Researcher: The surface this antibody Fv covers on SdhE, an FAD assembly factor from Alphaproteobacteria, takes in the last helix, the tail beyond it, and neighbouring helices and loops.

The target sequence is: MTDDLEAARKRLSYRAHHRGTKEMDLILGPFADLFLPGYDATKLARFEAVLDQSDADLLSWVTGQSPLGQGADIELLGEVVAFAHKGLAK

The starting antibody is: VH: QVQLVESGGGVVQPGRSLRLSCAASGFTFSNYPMHWVRQAPGKGLEWVALIFQNGALKYYADSVKGRFTISRDNSKNTVYLQVNTLRAEDTALYYCARLTFDIGTGLINIFEYWGQGTLVTVSS VL: QSVLTQPPSVSAAPGQMVTISCSGSSSNIGRFYVSWYQHLPGTAPKLLIYDNDERPSGIPDRFSGSKSGTSVTLGITGLQTGDEADYYCGTGALPGGFYVFGGGTKLTVL

Backbone model:
């Protein structure tokens, strides 16, 4: 159980850091580094669903080109968007 | 040109309420989170509240949690701040602001656009 | 009691330079890009510096920013009487809230 949970954190962290675009790597990677250690299995599954979204959709939500609530976990996606808007230094 | 115009300030007694409004123009309002920032007399700027594009997520400074409510009407390009149970320390000039975020240009974490502010005075 | 600490005031003569410090922590300045704002009496705050050290269009190069660890510094050279204003640093923050400002620094040009 604990080993399965830590394996899931490592797998999702890898996915967050290895997107198809540099923009999303620079948002999702640092987000995962900060927050995934505190996630339980339920929240890891929710985060996996966010990672399943295309980079184009994620970027459109982060930049404000599309409003939140268009076919995504609004609460968790909103936390990712808020994190991006805090201005993480590169 | 982005414009933000606040209204609804005034003089009120402690324990009373006001609704502040901010009318926005010059951008696609429904695509941006909106913020309130205030400045008490003789004091610095204090971030107050944030509402996301569709109103689903809201964040508040600890100093106003439970007393203030941020809301928006995207059909009217307007963000609101309901300021309830007012205290003397809530006396301030209240600004509406939009945070600019553009990964492509590097304009990140920037309150580039501000209104002129609306004054709330809490006085007995 | 601001999370970000600035000197309450600084002063210098026209033509001189000043620096304004802003000290924070690993949960704010150490993690997020910092902006500087100029607040002239009777106006809205105005962005001077973003991304720690970048100037928006229209801000002269006598305004500069730098970051070292958990502190940032605004530099103003060639001081003019029109530079008299309050100056604020601002950045994202963890945990709680979303954004924090410094307490502000009043610049007086003698």
């Amino acid at each position: 159980m604990t080993d399965d949970l830590e394996a899931a954190r490592k797998r999702l962290s890898y996915r967050a850091h290895h997107r198809g675009t540099k923009e999303m790597d620079l948002i999702l990677g640092p987000f995962a580094d900060l927050f995934l250690p505190g996630y339980d299995a339920t929240k890891l599954a929710r985060f996996e669903a966010v990672l399943d979204q295309s980079d184009a959709d994620l970027l459109s939500w982060v930049t404000g080109q599309s409003p939140l609530g268009q076919g995504a976990d609004i609460e968790l996606l909103g936390e990712v968007v808020a994190f991006a808007h805090k201005g993480l230094a590169k | 040109q982005v414009q933000l115009v606040e209204s609804g300030g005034g003089v009120v007694q402690p324990g009373r309420s006001l609704r502040l409004s901010c009318a926005a123009s010059g951008f696609t309002f429904s695509n941006y989170p909106m913020h309130w920032v205030r400045q008490a007399p003789g004091k610095g700027l204090e971030w107050v509240a944030l509402i996301f594009q569709n109103g689903a997520l809201k964040y508040y400074a600890d100093s106003v949690k439970g007393r203030f409510t941020i809301s928006r009407d995207n059909s009217k390009n307007t963000v609101y701040l309901q300021v309830n149970t007012l205290r003397a320390e809530d006396t301030a000039l209240y600004y509406c602001a939009r945070l600019t975020f553009d990964i492509g240009t590097g304009l990140i974490n920037i309150f580039e656009y501000w209104g002129q502010g609306t004054l709330v005075t809490v006085s007995s | 009691q601001s999370v970000l600490t600035q000197p309450p005031s600084v002063s210098a003569a026209p033509g001189q330079m000043v620096t304004i410090s802003c000290s924070g922590s690993s949960s704010n300045i150490g993690r997020f890009y910092v902006s500087w704002y100029q607040h002239l009496p009777g106006t809205a705050p105005k962005l001077l510096i973003y991304d720690n050290d970048e100037r928006p269009s229209g801000i002269p190069d006598r305004f500069s920013g730098s970051k070292s660890g958990t502190s940032v510094t605004l530099g103003i050279t060639g001081l003019q009487t029109g530079d008299e204003a309050d100056y604020y640093c601002g950045t994202g923050a963890l945990p709680g809230g979303f954004y924090v400002f410094g307490g502000g620094t009043k610049l007086t040009v003698l």

Modeller: Numbering runs sequentially along each chain, not by an antibody scheme. All structures and binding effects here are computed, and none is tested experimentally. The starting design, our first incumbent, has no reliably modelled position on the target.

Researcher: Is aspartate in place of heavy-chain Leu99 worth pursuing?

Modeller: No, it is predicted to bind worse. This puts a charge at a hydrophobic CDR-H3 position, but neither version docks convincingly, so contacts cannot explain the loss.

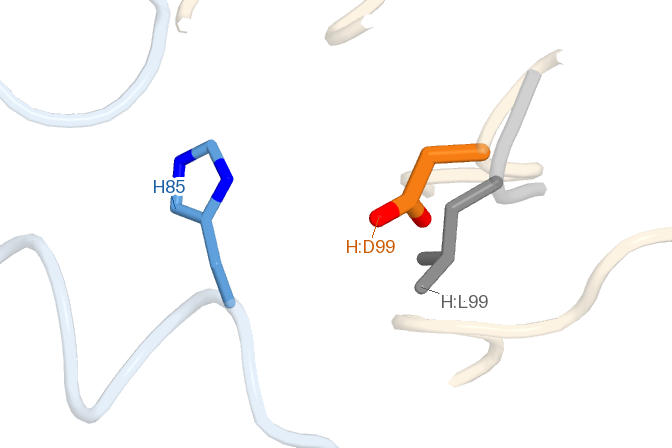
Aspartate (orange) in place of heavy-chain Leu99 (gray), with target His85 (blue) and the old binder laid onto the new pose. Only one of the repeated predictions is pictured each time, with dashes for its possible hydrogen bonds; only those that persist from model to model count as bonds in the text.

Researcher: Does tyrosine in place of light-chain Leu94 strengthen or weaken binding?

Modeller: It is predicted to weaken it. CDR-L3 gains a bulkier, aromatic side chain, and the antibody's placement stays uncertain.

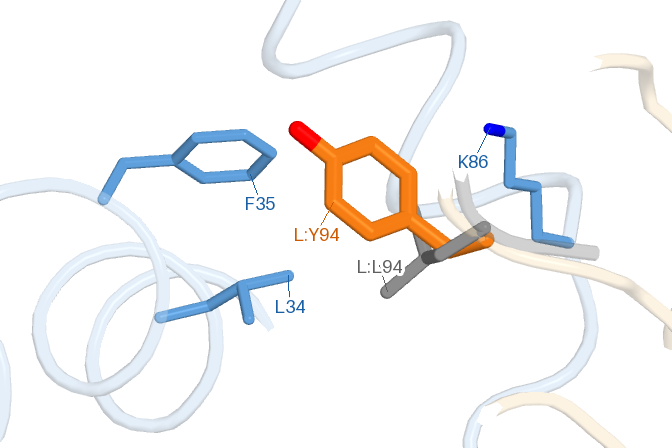
Tyrosine in place of light-chain Leu94, with target Leu34, Phe35 and Lys86.

Researcher: Any penalty from isoleucine in place of light-chain Gly92?

Modeller: Yes, a predicted penalty. A branched side chain may restrict CDR-L3, though there is no dependable complex to confirm that.

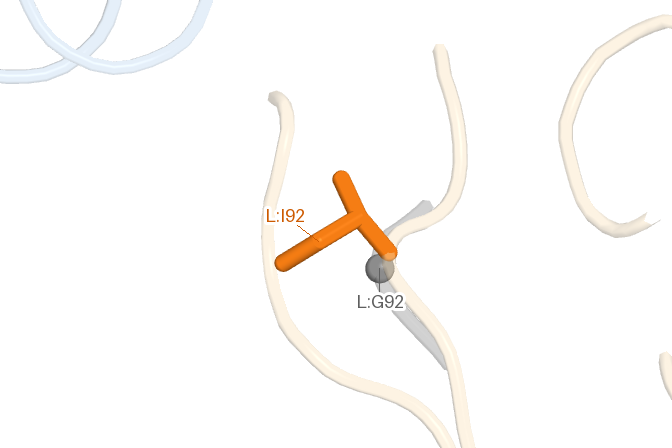
Isoleucine in place of light-chain Gly92, with the old binder overlaid on the new pose and no target residue nearby.

Researcher: Is a variant with glycine in place of light-chain Tyr33 and tyrosine in place of light-chain Phe98 worth pursuing?

Modeller: No, modelled binding is worse. CDR-L1 loses a ring and CDR-L3 gains a hydroxyl. Docking remains unresolved, and neither edit can be blamed alone.

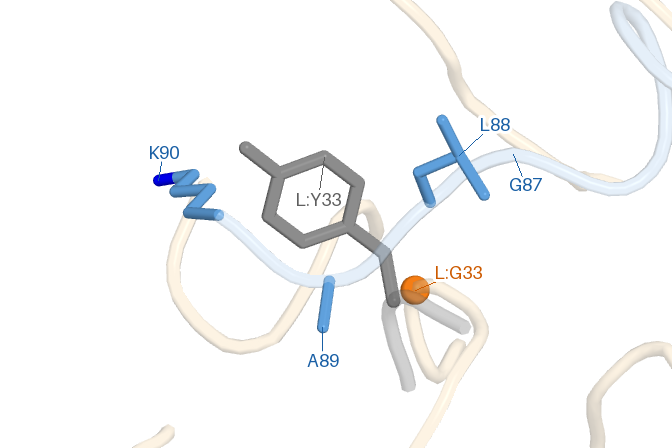
Glycine in place of light-chain Tyr33, with target Gly87, Leu88, Ala89 and Lys90.

Researcher: Do glycine in place of heavy-chain Pro33 and leucine in place of heavy-chain Phe101 together strengthen or weaken binding?

Modeller: They are predicted to weaken it. Loosening CDR-H1 while removing a CDR-H3 ring yields no trustworthy contacts to interpret. The starting design remains the incumbent.

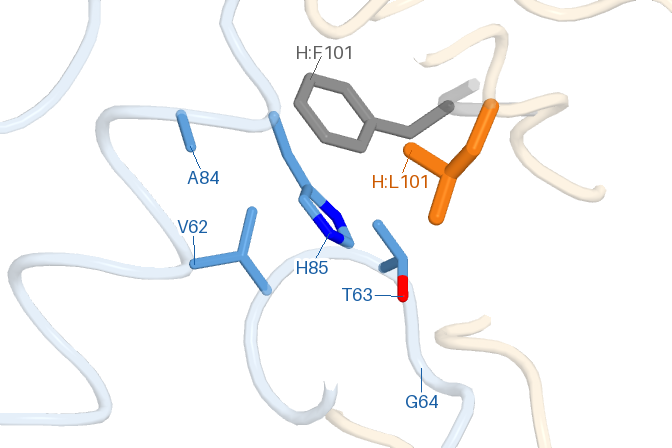
Leucine in place of heavy-chain Phe101, with target Val62, Thr63, Ala84 and His85.

Researcher: Any penalty from leucine in place of heavy-chain Pro33?

Modeller: None; it's a predicted bonus, and this variant becomes the incumbent. The antibody now takes a credible position, with the CDR-H1 leucine against target His85. Its longer hydrophobic side chain plausibly gives the histidine ring a surface to rest on.

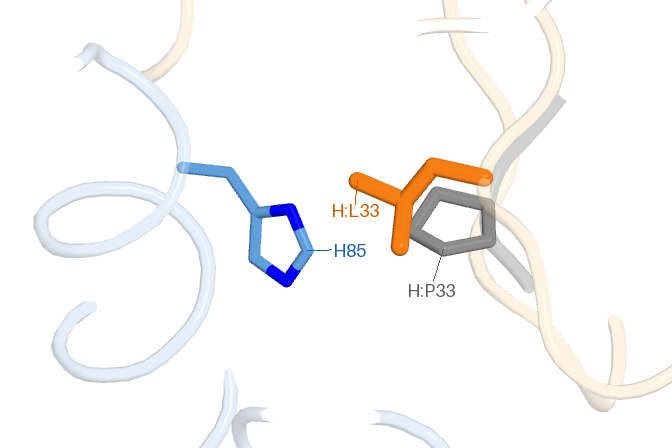
Leucine in place of heavy-chain Pro33, with target His85.

Researcher: Is asparagine in place of heavy-chain Phe101 worth pursuing?

Modeller: Not for binding; the prediction is about the same, so the incumbent stays. The phenylalanine lies against target Val62, Thr63, Ala84 and His85, while asparagine makes no lasting contact. The contacts don't explain why that loss is tolerated.

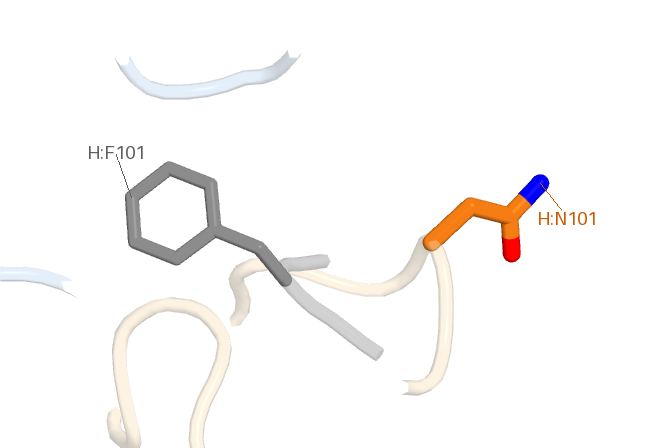
Asparagine in place of heavy-chain Phe101, with the old binder overlaid on the new pose and no target residue nearby.

Researcher: Does leucine in place of heavy-chain Phe101, now alone, strengthen or weaken binding?

Modeller: It is predicted to weaken it greatly. The ring's contacts give way to an uncertain placement of the whole antibody. Since asparagine is tolerated, losing the ring cannot be the full reason.

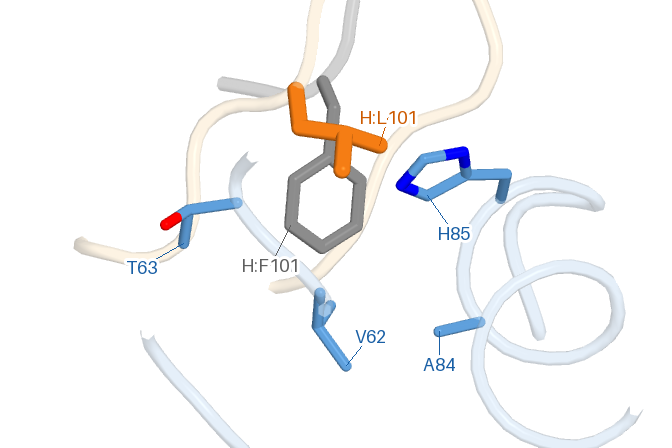
Leucine in place of heavy-chain Phe101, with target Val62, Thr63, Ala84 and His85.

Researcher: Any penalty from glutamate in place of light-chain Gly92?

Modeller: Yes, a large predicted one. Glycine only grazes target Lys86, and despite the complementary charge, the glutamate variant no longer docks reliably. Isoleucine also loses here, suggesting a need for glycine's small size or backbone freedom.

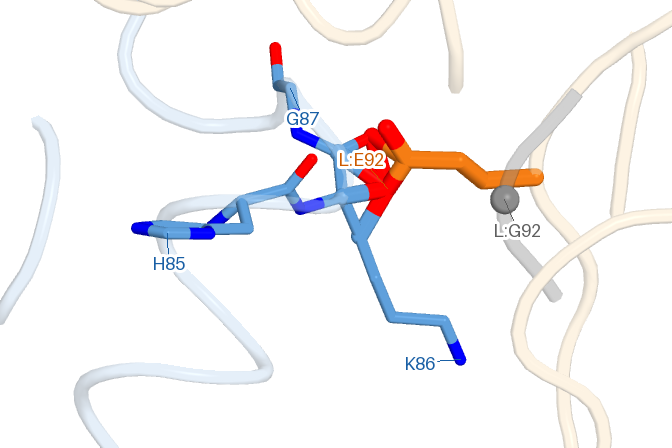
Glutamate in place of light-chain Gly92, with target His85, Lys86 and Gly87.

Researcher: Is serine in place of light-chain Phe98 worth pursuing?

Modeller: No, computed binding is far worse, and the complex becomes ill-defined. The phenylalanine merely brushes target Lys86, too little to explain this; perhaps its ring also supports CDR-L3.

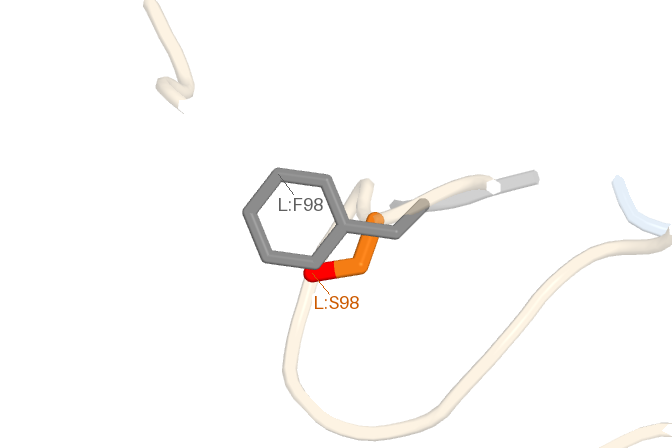
Serine in place of light-chain Phe98, with no target residue close enough to draw.

Researcher: Does methionine in place of light-chain Tyr33 strengthen or weaken binding?

Modeller: It is predicted to strengthen it, and the edit is carried forward. This CDR-L1 position keeps its backbone-to-backbone hydrogen bond with target Gly87, while its packing shifts from target Leu88 and Ala89 to Gly87 and Ala89. Heavy-chain Ile103 also reaches target Glu23. Flexible methionine may follow the tail more closely than a rigid ring.

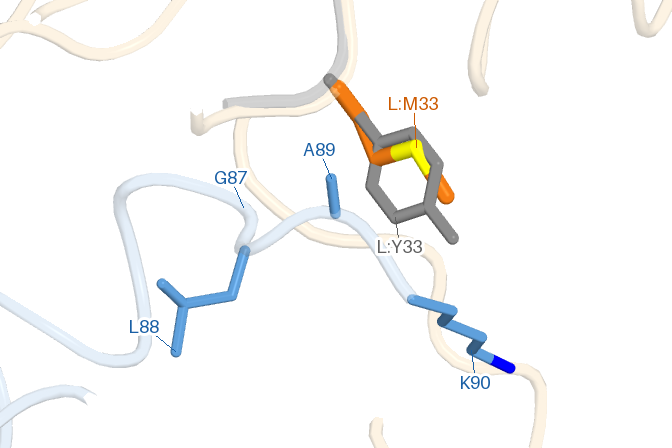
Methionine in place of light-chain Tyr33, with target Gly87, Leu88, Ala89 and Lys90.

Researcher: Any penalty from tryptophan in place of heavy-chain Phe52?

Modeller: Yes, a steep predicted penalty. This CDR-H2 phenylalanine nestles against target Leu68, Gly78 and Val81; with tryptophan, no convincing complex forms. The larger ring probably overfills that hydrophobic patch.

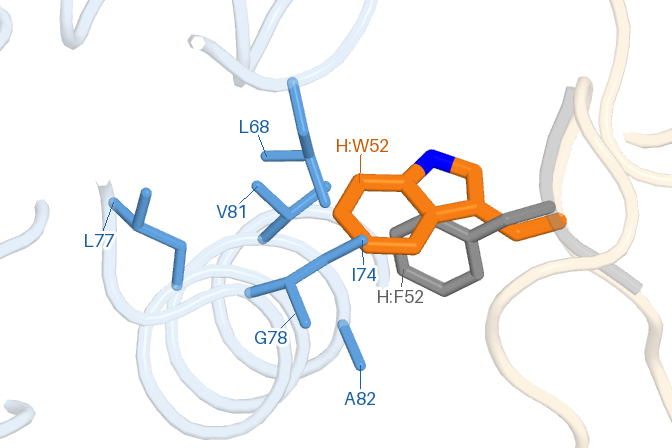
Tryptophan in place of heavy-chain Phe52, with target Leu68, Ile74, Gly78 and Val81.

Researcher: Is serine in place of light-chain Phe98 worth pursuing on this incumbent?

Modeller: No, it is again expected to bind far worse. The ring now covers target Ala82, His85 and Lys86, and serine leaves the docking uncertain. A small polar group presumably cannot replace that broad contact with the helix.

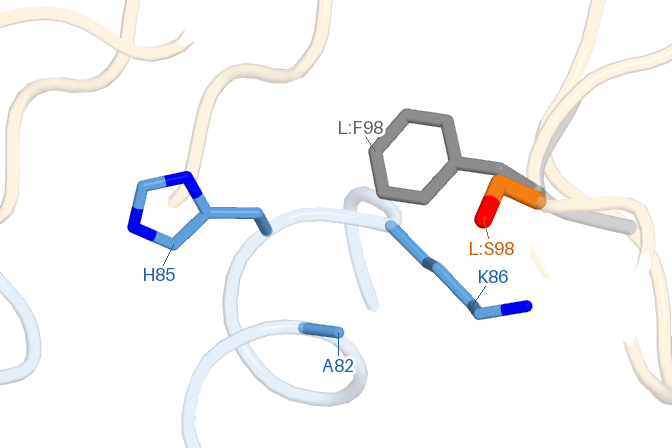
Serine in place of light-chain Phe98, with target Ala82, His85 and Lys86.

Researcher: Does asparagine in place of light-chain Phe98 strengthen or weaken binding?

Modeller: It is predicted to weaken it. The ring's packing shrinks to a glancing contact with target Lys86, and heavy-chain Ile103 leaves target Thr63. A new hydrogen bond from the light-chain Gly96 backbone to target Lys86 apparently doesn't compensate.

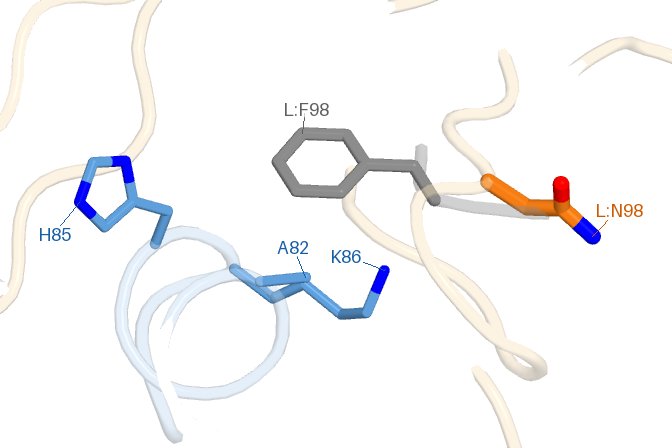
Asparagine in place of light-chain Phe98, with target Ala82, His85 and Lys86.

Researcher: Any penalty from glutamine in place of both heavy-chain Phe101 and heavy-chain Asn109?

Modeller: Yes, a modelled penalty, attributable to neither CDR-H3 edit alone. Heavy-chain Gln101 trades the ring's packing for faint contact with target Thr63, Gly64 and His85. Heavy-chain Gln109 still meets target Lys86 and Gly87 but loses asparagine's hydrogen bond to the Lys86 backbone. Light-chain Gly97 gains a backbone hydrogen bond to that lysine, while heavy-chain Ile103 leaves target Glu23.

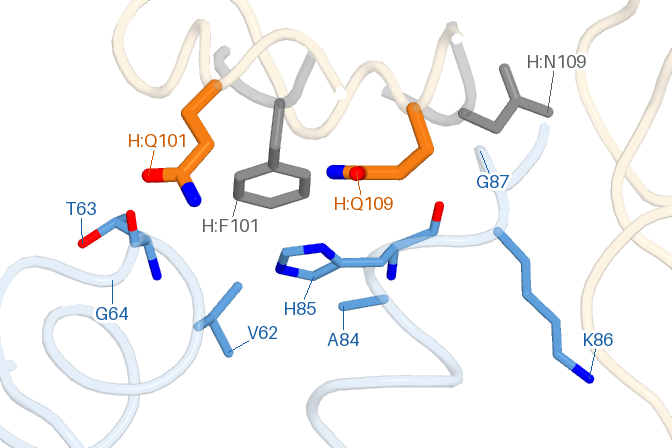
Glutamine in place of heavy-chain Phe101 and Asn109, with target Val62 to Gly64 and Ala84 to Gly87.

Researcher: Is a variant with glycine in place of heavy-chain Ala56 and serine in place of heavy-chain Asn109 worth pursuing?

Modeller: Yes, it is predicted to bind far better and becomes the incumbent. Serine sits against target His85 and hydrogen-bonds to its backbone, replacing asparagine's bond to target Lys86. Backbone hydrogen bonds also appear from heavy-chain Leu107 to target Lys90 and from light-chain Gly92 to target Lys86. In CDR-H2, glycine gives up alanine's slight touch on target Ile74, and heavy-chain Leu57 leaves target Gly78. Smaller residues may let the loops settle closer, but neither edit is isolated.

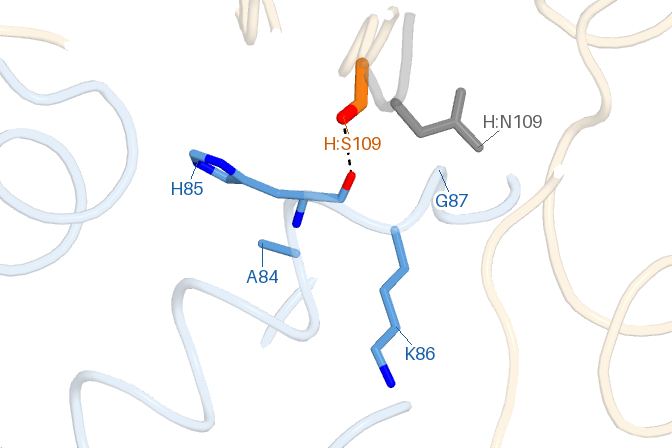
Serine in place of heavy-chain Asn109, with target Ala84, His85, Lys86 and Gly87.

Researcher: Does leucine in place of heavy-chain Ser109 strengthen or weaken binding?

Modeller: It is predicted to weaken it sharply. Leucine spreads across target His85, Lys86 and Gly87, but its side chain cannot hydrogen-bond. Although heavy-chain Ile103 gains target Leu59, heavy-chain Leu107 loses its bond to target Lys90 and light-chain Phe98 leaves target Ala82. A compact polar fit seems to matter more here than added surface.

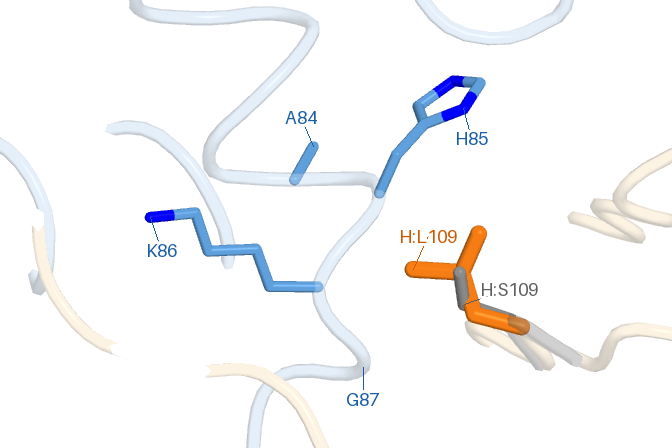
Leucine in place of heavy-chain Ser109, with target Ala84, His85, Lys86 and Gly87.

Researcher: Which design is best overall?

Modeller: The one with leucine in place of heavy-chain Pro33, glycine in place of heavy-chain Ala56, serine in place of heavy-chain Asn109 and methionine in place of light-chain Tyr33. Its interface is confidently modelled, and its predicted binding is far better than the starting design's.

Its sequence is: VH: QVQLVESGGGVVQPGRSLRLSCAASGFTFSNYLMHWVRQAPGKGLEWVALIFQNGGLKYYADSVKGRFTISRDNSKNTVYLQVNTLRAEDTALYYCARLTFDIGTGLISIFEYWGQGTLVTVSS VL: QSVLTQPPSVSAAPGQMVTISCSGSSSNIGRFMVSWYQHLPGTAPKLLIYDNDERPSGIPDRFSGSKSGTSVTLGITGLQTGDEADYYCGTGALPGGFYVFGGGTKLTVL

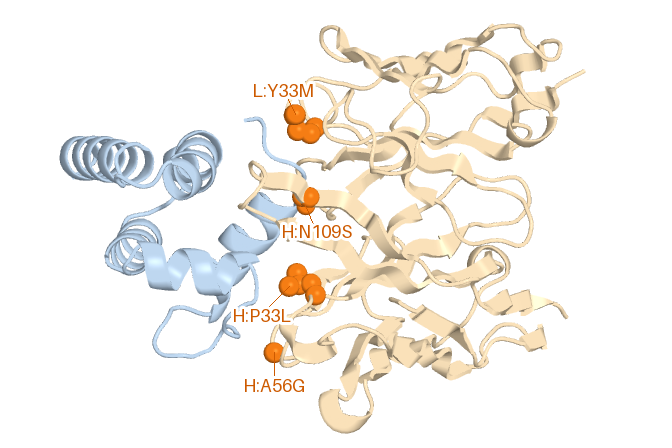
The final complex, with the target pale blue, the antibody pale orange and side chains that differ from the start as orange spheres.

Researcher: What does this target want from a binder?

Modeller: The predictions favor hydrophobic side chains around target His85, including heavy-chain Leu33 and Leu99 and light-chain Phe98, with heavy-chain Phe52 on the adjoining patch. They also favor hydrogen bonds along the helix end and tail, from a small polar side chain at heavy-chain 109 and the backbones of heavy-chain Leu107, light-chain Gly92 and the flexible light-chain Met33.

They disfavor enlarging heavy-chain Phe52 or light-chain Gly92, aspartate at heavy-chain 99, small polar residues at light-chain 98, and leucine at heavy-chain 109. Heavy-chain 101 accepts phenylalanine or asparagine but not leucine, so hydrophobicity alone is a poor guide there.